A Minibinder Against a Bacterial Glutaredoxin Domain

The target was a glutaredoxin domain-containing protein from Pseudomonadota, possibly one domain of a longer chain. Its binding site was largely helical, bordered by loop and strand residues. All structures and outcomes described here were predicted by a model, and none was measured.

Target sequence: MQVIIYGRDHCASCDKTKLLCQMKSITFQYHNVGTDISVDELRSKVGQRTTSLPQIFLAEGDTIRYVGGYDELRSALQRMH

Starting binder sequence: NNDIFAGAKGPADLALKRIMQRMIRLFQNGEVTERSERRYARELLRFVRRNYDSLSRRMRELAASMFDVFRLTFRDFLAEQQ

Computed backbone of the complex, before any changes:
């Protein structure tokens, strides 16, 4: 299992997401919006015109699933035990 | 990159980085209890208050975020014990 994070600098929820992953020993990738991926590319992945940050996906095997933001990730990780 | 501490500069920043890394390792190793997590949160807050003017803005923000994660993790731990 791997977490994929699209975020930016100076983003409290982006920082919380990285910290949560580290504290739970979860491997993650971090992509900086504006440098690693454009805003328009991110909007295409999420399917939304206005996109808050972070935007988080969960990679499990060959499947990539959209999770949402920090709160959605925290809730998803709780349900997994 | 994945290095959340990549902005640490001065001695206060580096000291805070060490504190946070130690706390992260305790969580990873399962060495955190309800009592110890509350103690860690208080320890983190005390360090930031004492060193506020010496900390970079980046490290101040990161510490605040870690404190928020502690509160959410602690709440989740309590829920699992029901």
């Amino acid at each position: 299992m791997q977490v994929i994070i699209y975020g930016r600098d100076h983003c409290a929820s982006c920082d919380k997401t990285k910290l949560l992953c580290q504290m739970k020993s979860i491997t993650f990738q971090y992509h900086n919006v504006g440098t690693d991926i454009s805003v328009d590319e991110l909007r295409s992945k999420v399917g939304q015109r206005t996109t808050s940050l972070p935007q988080i996906f969960l990679a499990e095997g060959d499947t990539i699933r959209y999770v949402g933001g920090y709160d959605e990730l925290r809730s998803a990780l709780q349900r997994m035990h | 990159n994945n290095d959340i501490f990549a902005g640490a500069k001065g001695p206060a920043d580096l000291a805070l980085k060490r504190i946070m890394q130690r706390m992260i390792r305790l969580f990873q190793n399962g060495e955190v209890t309800e009592r110890s997590e509350r103690r860690y949160a208080r320890e983190l807050l005390r360090f930031v208050r004492r060193n506020y003017d010496s900390l970079s803005r980046r490290m101040r923000e990161l510490a605040a975020s870690m404190f928020d994660v502690f509160r959410l993790t602690f709440r989740d731990f309590l829920a699992e014990q029901q």

The site included the target's nonpolar Leu19, Leu20 and Met23, with Asp15, Lys16, Lys18, Gln22, Tyr70 and Arg74 among their neighbors. The binder met it with an N-terminal loop (Asn2 and Ile4), its first helix (Ile24, Phe27 and Gln28) and a stretch of its third helix from Arg58 to Asp76. Each variant carried one or two swaps in the binder and was compared with the template, the best design up to that point.

The first variant changed serine 65 to aspartate and phenylalanine 70 to methionine, both in the third helix, and was predicted to bind worse. Ser65 had hydrogen-bonded to the backbone of target Ala12, whereas the aspartate lay against target Lys16. Phe70 had rested on target Met23, which the methionine only grazed. Either loss may have outweighed a new salt bridge from binder Asp68 to Lys16.

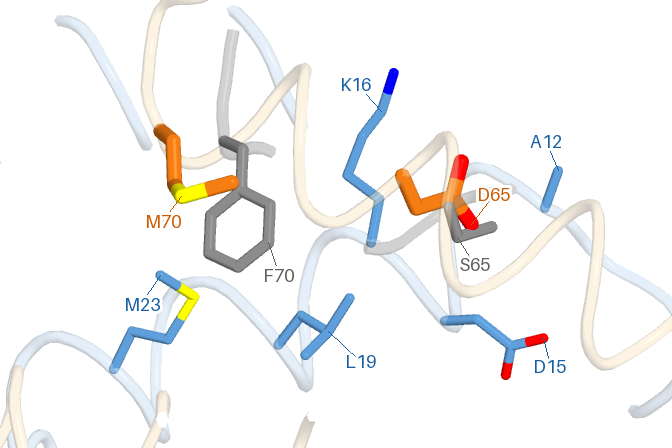
Serine 65 to aspartate and phenylalanine 70 to methionine near target Ala12, Lys16 and Met23, with old side chains gray, new ones orange and target residues blue. These views use one predicted model apiece and draw its polar contacts as dashes; only those that persist from model to model count as bonds in the text.

Isoleucine 4 to valine, together with isoleucine 24 to tyrosine, gave a variant far less likely to bind, by the model. The shorter valine kept target Lys18 and Leu19 but no longer reached Gln22. In the first helix, the tyrosine kept target Gln22 but lost Met23. Both swaps thinned the packing on the same target helix, and their effects could not be separated.

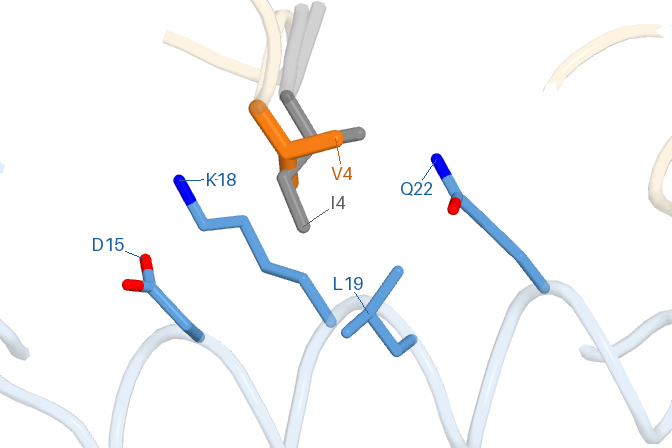
Isoleucine 4 to valine, beside target Lys18, Leu19 and Gln22.

With leucine 62 to glutamate alone, the binder was predicted to bind much worse. This third-helix leucine had lain across target Asp15 and Leu19, and without it the model could not place the binder reliably. A carboxylate here would probably be repelled by Asp15 and poorly solvated against Leu19.

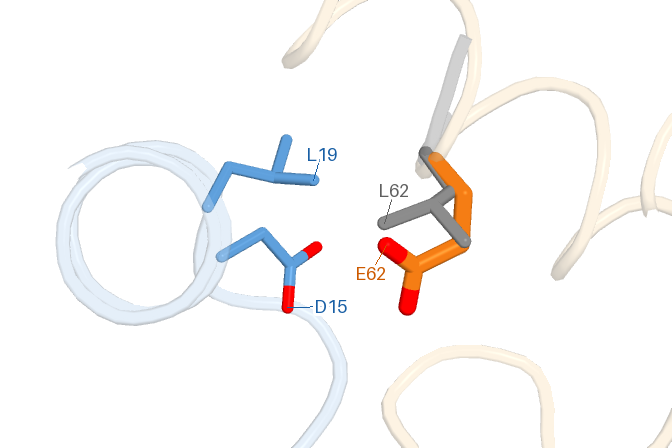
Leucine 62 to glutamate, with target Asp15 and Leu19.

Asparagine 1 to aspartate was paired with glutamine 28 to histidine, and predicted binding fell sharply. The terminal residue only brushed target Lys18 and Tyr30 in either form. Gln28 had hydrogen-bonded to the backbone of target Gln22 and leaned on Met23, while the histidine turned to bond with target Ser25. The exchange of partners was a plausible cause, though it was not tested separately.

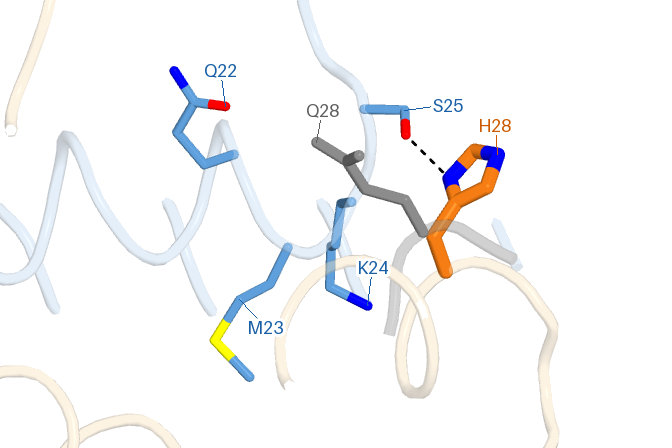
Glutamine 28 to histidine, among target Gln22, Met23 and Ser25.

A variant with isoleucine 24 to alanine and serine 65 to glycine was predicted to bind far worse. No dependable pose emerged. Alanine lacked the bulk that had covered target Gln22 and Met23, and glycine lacked the hydroxyl that had bonded to target Ala12. Glycine also tends to loosen a helix, so the cost may have come from the fold as well as the interface.

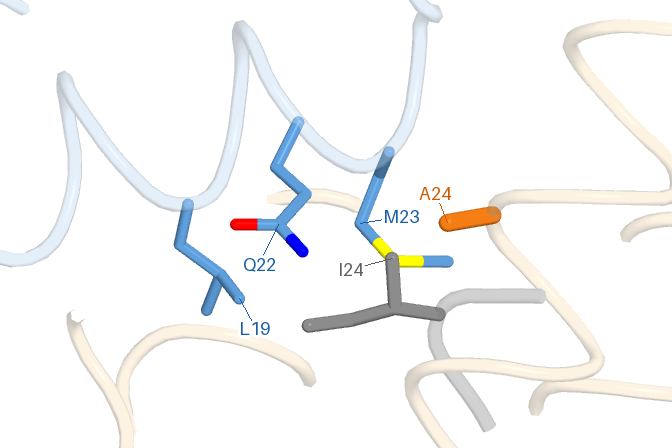
Isoleucine 24 to alanine, facing target Leu19, Gln22 and Met23.

Phenylalanine 5 to tryptophan and aspartate 68 to glutamate made a variant that was predicted to bind better, and it became the template. In the loop, Phe5 had made no consistent contact, and the tryptophan just skimmed target Gln22. In the third helix, Asp68 had lain against target Lys16, and the longer glutamate did so while also forming a salt bridge with it. Binder Asn2 added a hydrogen bond to the backbone of target Tyr30, although binder Val69 lost target Met23 and binder Leu72 lost target Tyr70. The salt bridge was an attractive explanation, but the gain belonged to the pair of swaps.

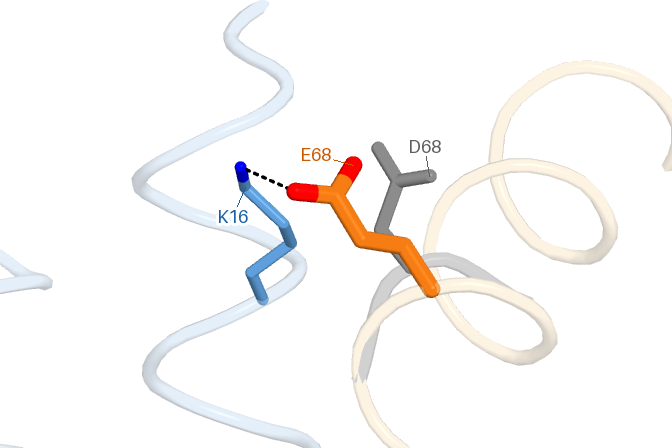
Aspartate 68 to glutamate, next to target Lys16.

On this template, valine 69 to arginine with alanine 79 to proline left the binder much less likely to bind, by the model. Val69 had nestled among target Lys16, Leu19, Leu20 and Tyr70, while Ala79 had hardly reached target Gln78. The variant's position on the target was uncertain. A long cation seemed ill suited to a largely nonpolar spot beside a lysine, and proline could also have disrupted the end of the third helix.

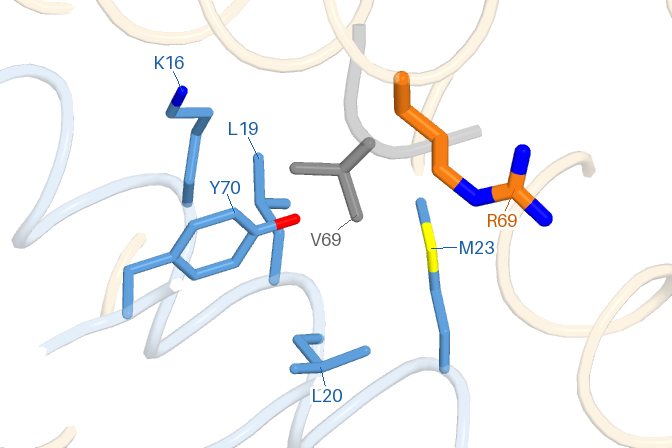
Valine 69 to arginine, surrounded by target Lys16, Leu19, Leu20 and Tyr70.

Arginine 57 to leucine was predicted to bind about as well as the template, and was not kept. The arginine, in the third helix, had no stable partner on the target, and the leucine made only glancing contact with target His10. Its charge apparently mattered little at this edge of the site.

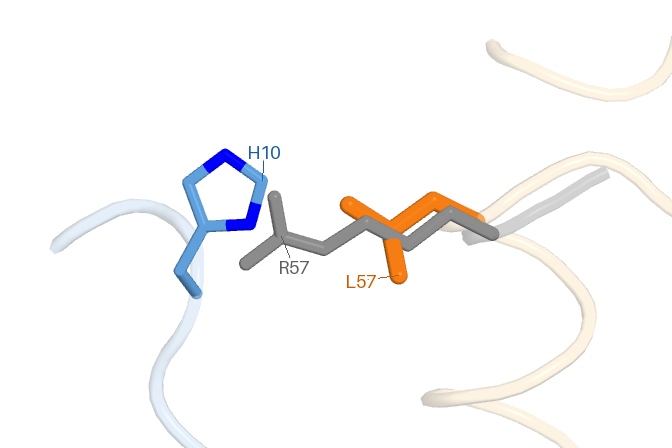
Arginine 57 to leucine, near target His10.

When glutamine 28 to arginine was combined with aspartate 76 to phenylalanine, the binder was predicted to bind far worse. The arginine preserved the hydrogen bond to the backbone of target Gln22 and added packing on Gln22 and Met23. The phenylalanine, however, found no lasting contact where Asp76 had formed a salt bridge with target Arg74 and touched Gln78. The missing charge pair was the more evident loss, although neither swap was made alone.

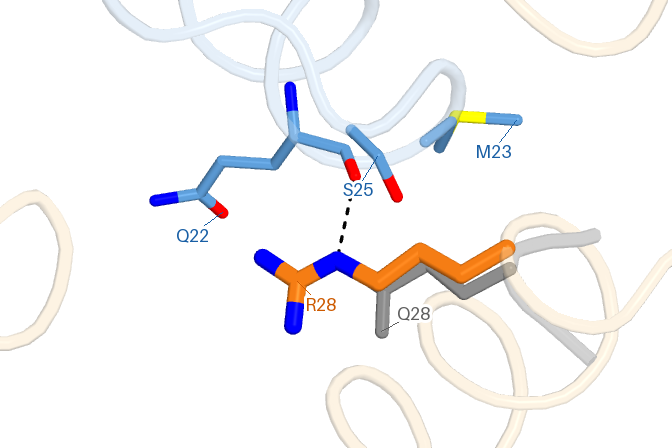
Glutamine 28 to arginine, with target Gln22, Met23 and Ser25.

Arginine 57 to tyrosine and leucine 72 to tryptophan left predicted binding essentially unchanged, and the template stayed. The tyrosine settled against target His10, and the tryptophan, farther along the third helix, lay on target Arg74 as the leucine had. Binder Glu61 also came near the like charge of target Asp15, which may have offset any benefit from the rings.

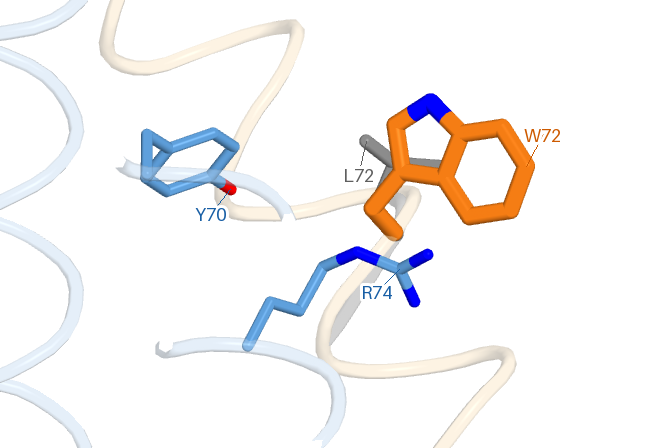
Leucine 72 to tryptophan, beside target Tyr70 and Arg74.

The variant carrying isoleucine 24 to phenylalanine and leucine 72 to isoleucine was about as likely to bind as the template, by the model, and was set aside. Phe24 retained target Gln22 and Met23 and extended to Leu19, while Ile72 still rested on target Arg74. Binder Ile4 lost Leu19, however, and binder Phe70 lost Met23, so the packing seemed to have been redistributed without net gain.

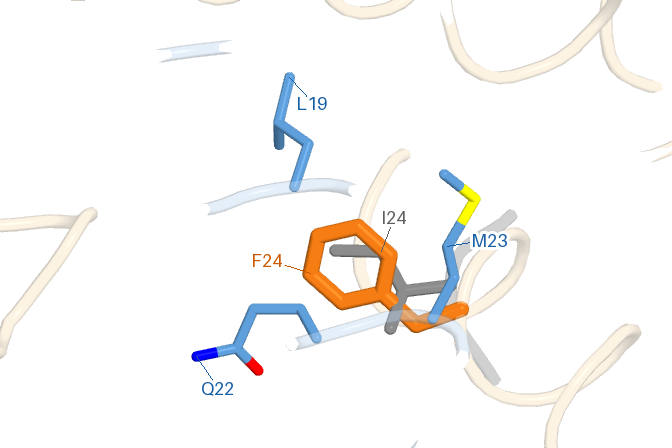
Isoleucine 24 to phenylalanine, against target Leu19, Gln22 and Met23.

Alanine 79 to histidine made no appreciable difference to predicted binding and was not carried forward. Both side chains scarcely met target Gln78, although the neighboring binder Glu80 now leaned on it. This position seemed too peripheral to contribute much.

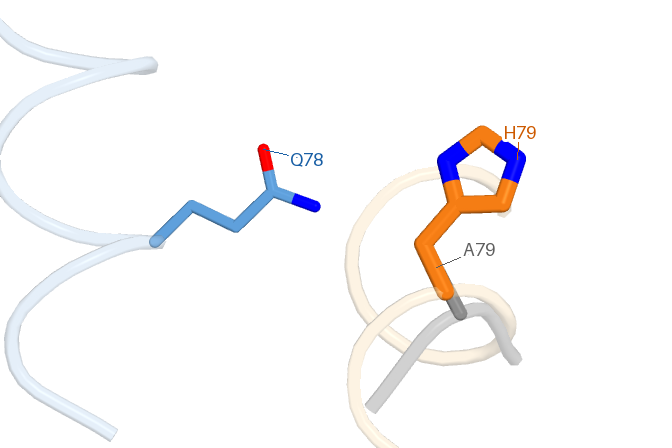
Alanine 79 to histidine, near target Gln78.

Leucine 62 to phenylalanine was predicted to bind much worse. The ring still covered target Asp15 and Leu19, but binder Ile4 shifted from Leu19 toward target Gln22 and Phe28, and binder Val69 lost target Tyr70. The larger group may have unsettled the packing around it. Taken with the glutamate swap, this suggested that position 62 depended on shape as well as nonpolar character.

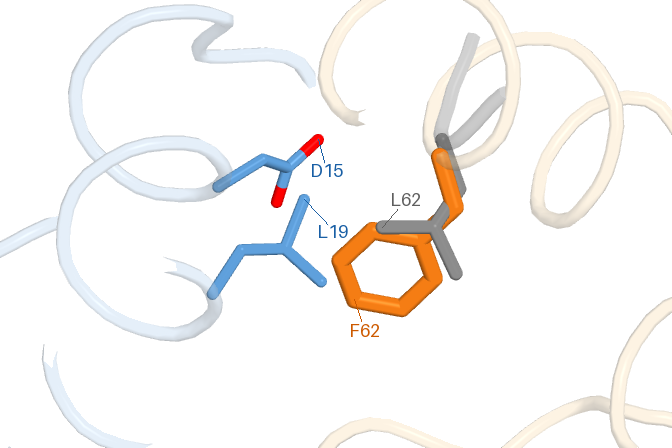
Leucine 62 to phenylalanine, over target Asp15 and Leu19.

After phenylalanine 27 to leucine and leucine 72 to tyrosine, the binder was far less likely to bind, by the model. Phe27 had sat on target Met23, but the leucine instead made a hydrogen bond through its backbone to target Arg74. Position 72 lost its hold on that arginine, and binder Asn2 came away from target Phe28. These changes suggested that the whole binder had shifted, without showing which swap moved it.

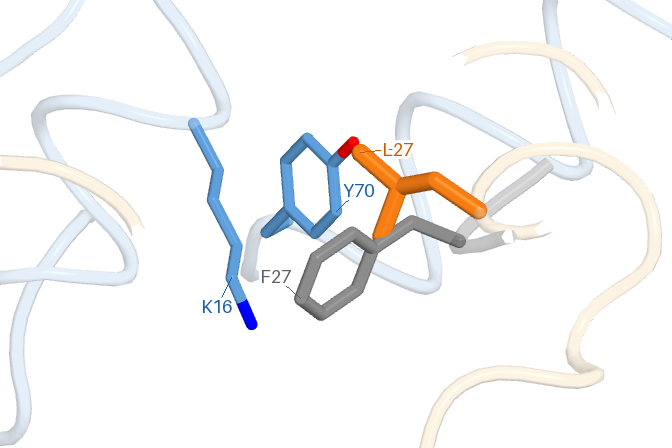
Phenylalanine 27 to leucine, with the old binder laid onto the new pose and target Lys16 and Tyr70 drawn.

Asparagine 2 to tyrosine with valine 69 to tyrosine brought a steep drop in predicted binding. The model could not settle on a pose. Asn2 had hydrogen-bonded to the backbone of target Phe28 and Tyr30, an arrangement that a bulky phenol could hardly copy. The other tyrosine may have overfilled the space that Val69 had occupied against target Leu19 and Leu20.

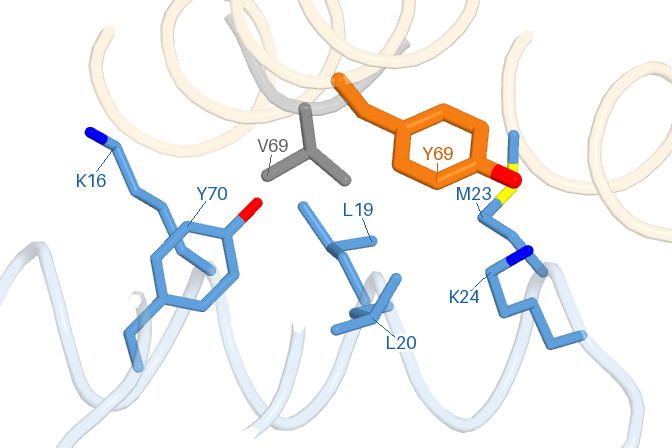
Valine 69 to tyrosine, amid target Lys16, Leu19, Leu20 and Tyr70.

The combination of phenylalanine 27 to aspartate and glutamate 61 to arginine was predicted to bind far worse. The aspartate still touched target Met23, and the arginine hydrogen-bonded to target His10, which Glu61 had only grazed. The contacts alone did not explain the decline. One possibility was the cost of holding a charge against methionine in place of an aromatic ring.

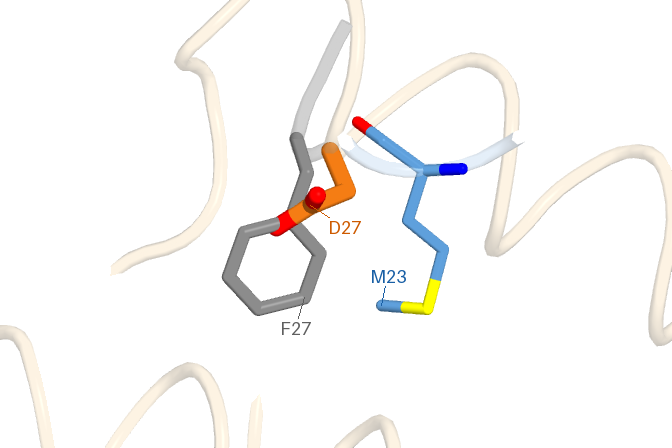
Phenylalanine 27 to aspartate, against target Met23.

Leucine 72 to aspartate was predicted to bind better and became the template. The leucine had simply rested on target Arg74. The aspartate kept that contact, formed a salt bridge with the arginine and hydrogen-bonded to target Tyr70. Binder Gln28 also gained a hydrogen bond to target Ser25, and the backbone of binder Asp76 gained one to target Gln78. Because the swap stood alone, the gain could be assigned to it, probably because a carboxylate complemented polar groups that the leucine could not.

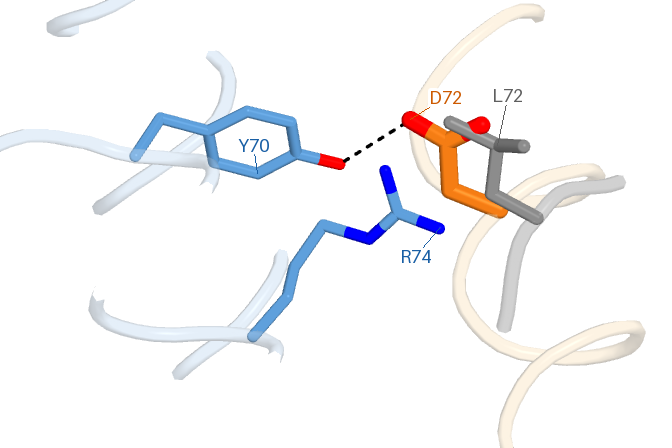
Leucine 72 to aspartate, with target Tyr70 and Arg74.

That variant was the best overall and was predicted to bind far better than the starting design, with a confidently modelled interface. It carried phenylalanine 5 to tryptophan, aspartate 68 to glutamate and leucine 72 to aspartate.

Final binder sequence: NNDIWAGAKGPADLALKRIMQRMIRLFQNGEVTERSERRYARELLRFVRRNYDSLSRRMRELAASMFEVFRDTFRDFLAEQQ

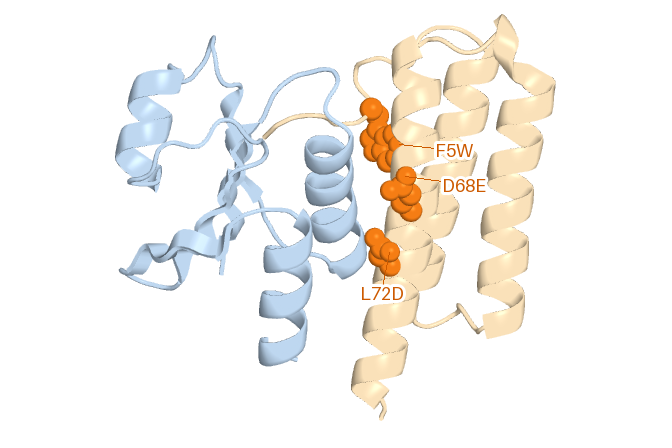
The final complex, with the target pale blue, the binder pale orange and the side chains that differ from the start as orange spheres.

The predictions favored a close-fitting nonpolar center bordered by complementary charges. Binder Ile4, Leu62, Met66 and Val69 covered target Leu19, while binder Ile24, Phe27 and Phe70 covered target Met23. Around them, binder Arg58 paired with target Asp15, binder Glu68 with target Lys16, and binder Asp72 and Asp76 with target Arg74. Binder Gln28 and Ser65 supplied hydrogen bonds to the target backbone. Positions 57 and 79 tolerated the single swaps tried.

The firmest preferences, from single swaps, were for aspartate over leucine at position 72 and for leucine over glutamate or phenylalanine at position 62. Paired swaps argued more tentatively for a compact nonpolar residue at 69, a sizable one at 24, phenylalanine at 27 and 70, glutamine at 28, serine at 65 and acids at 68 and 76. On the whole, the predictions favored avoiding charge or excess bulk in the center, and placing acidic side chains within reach of the target's Lys16 and Arg74.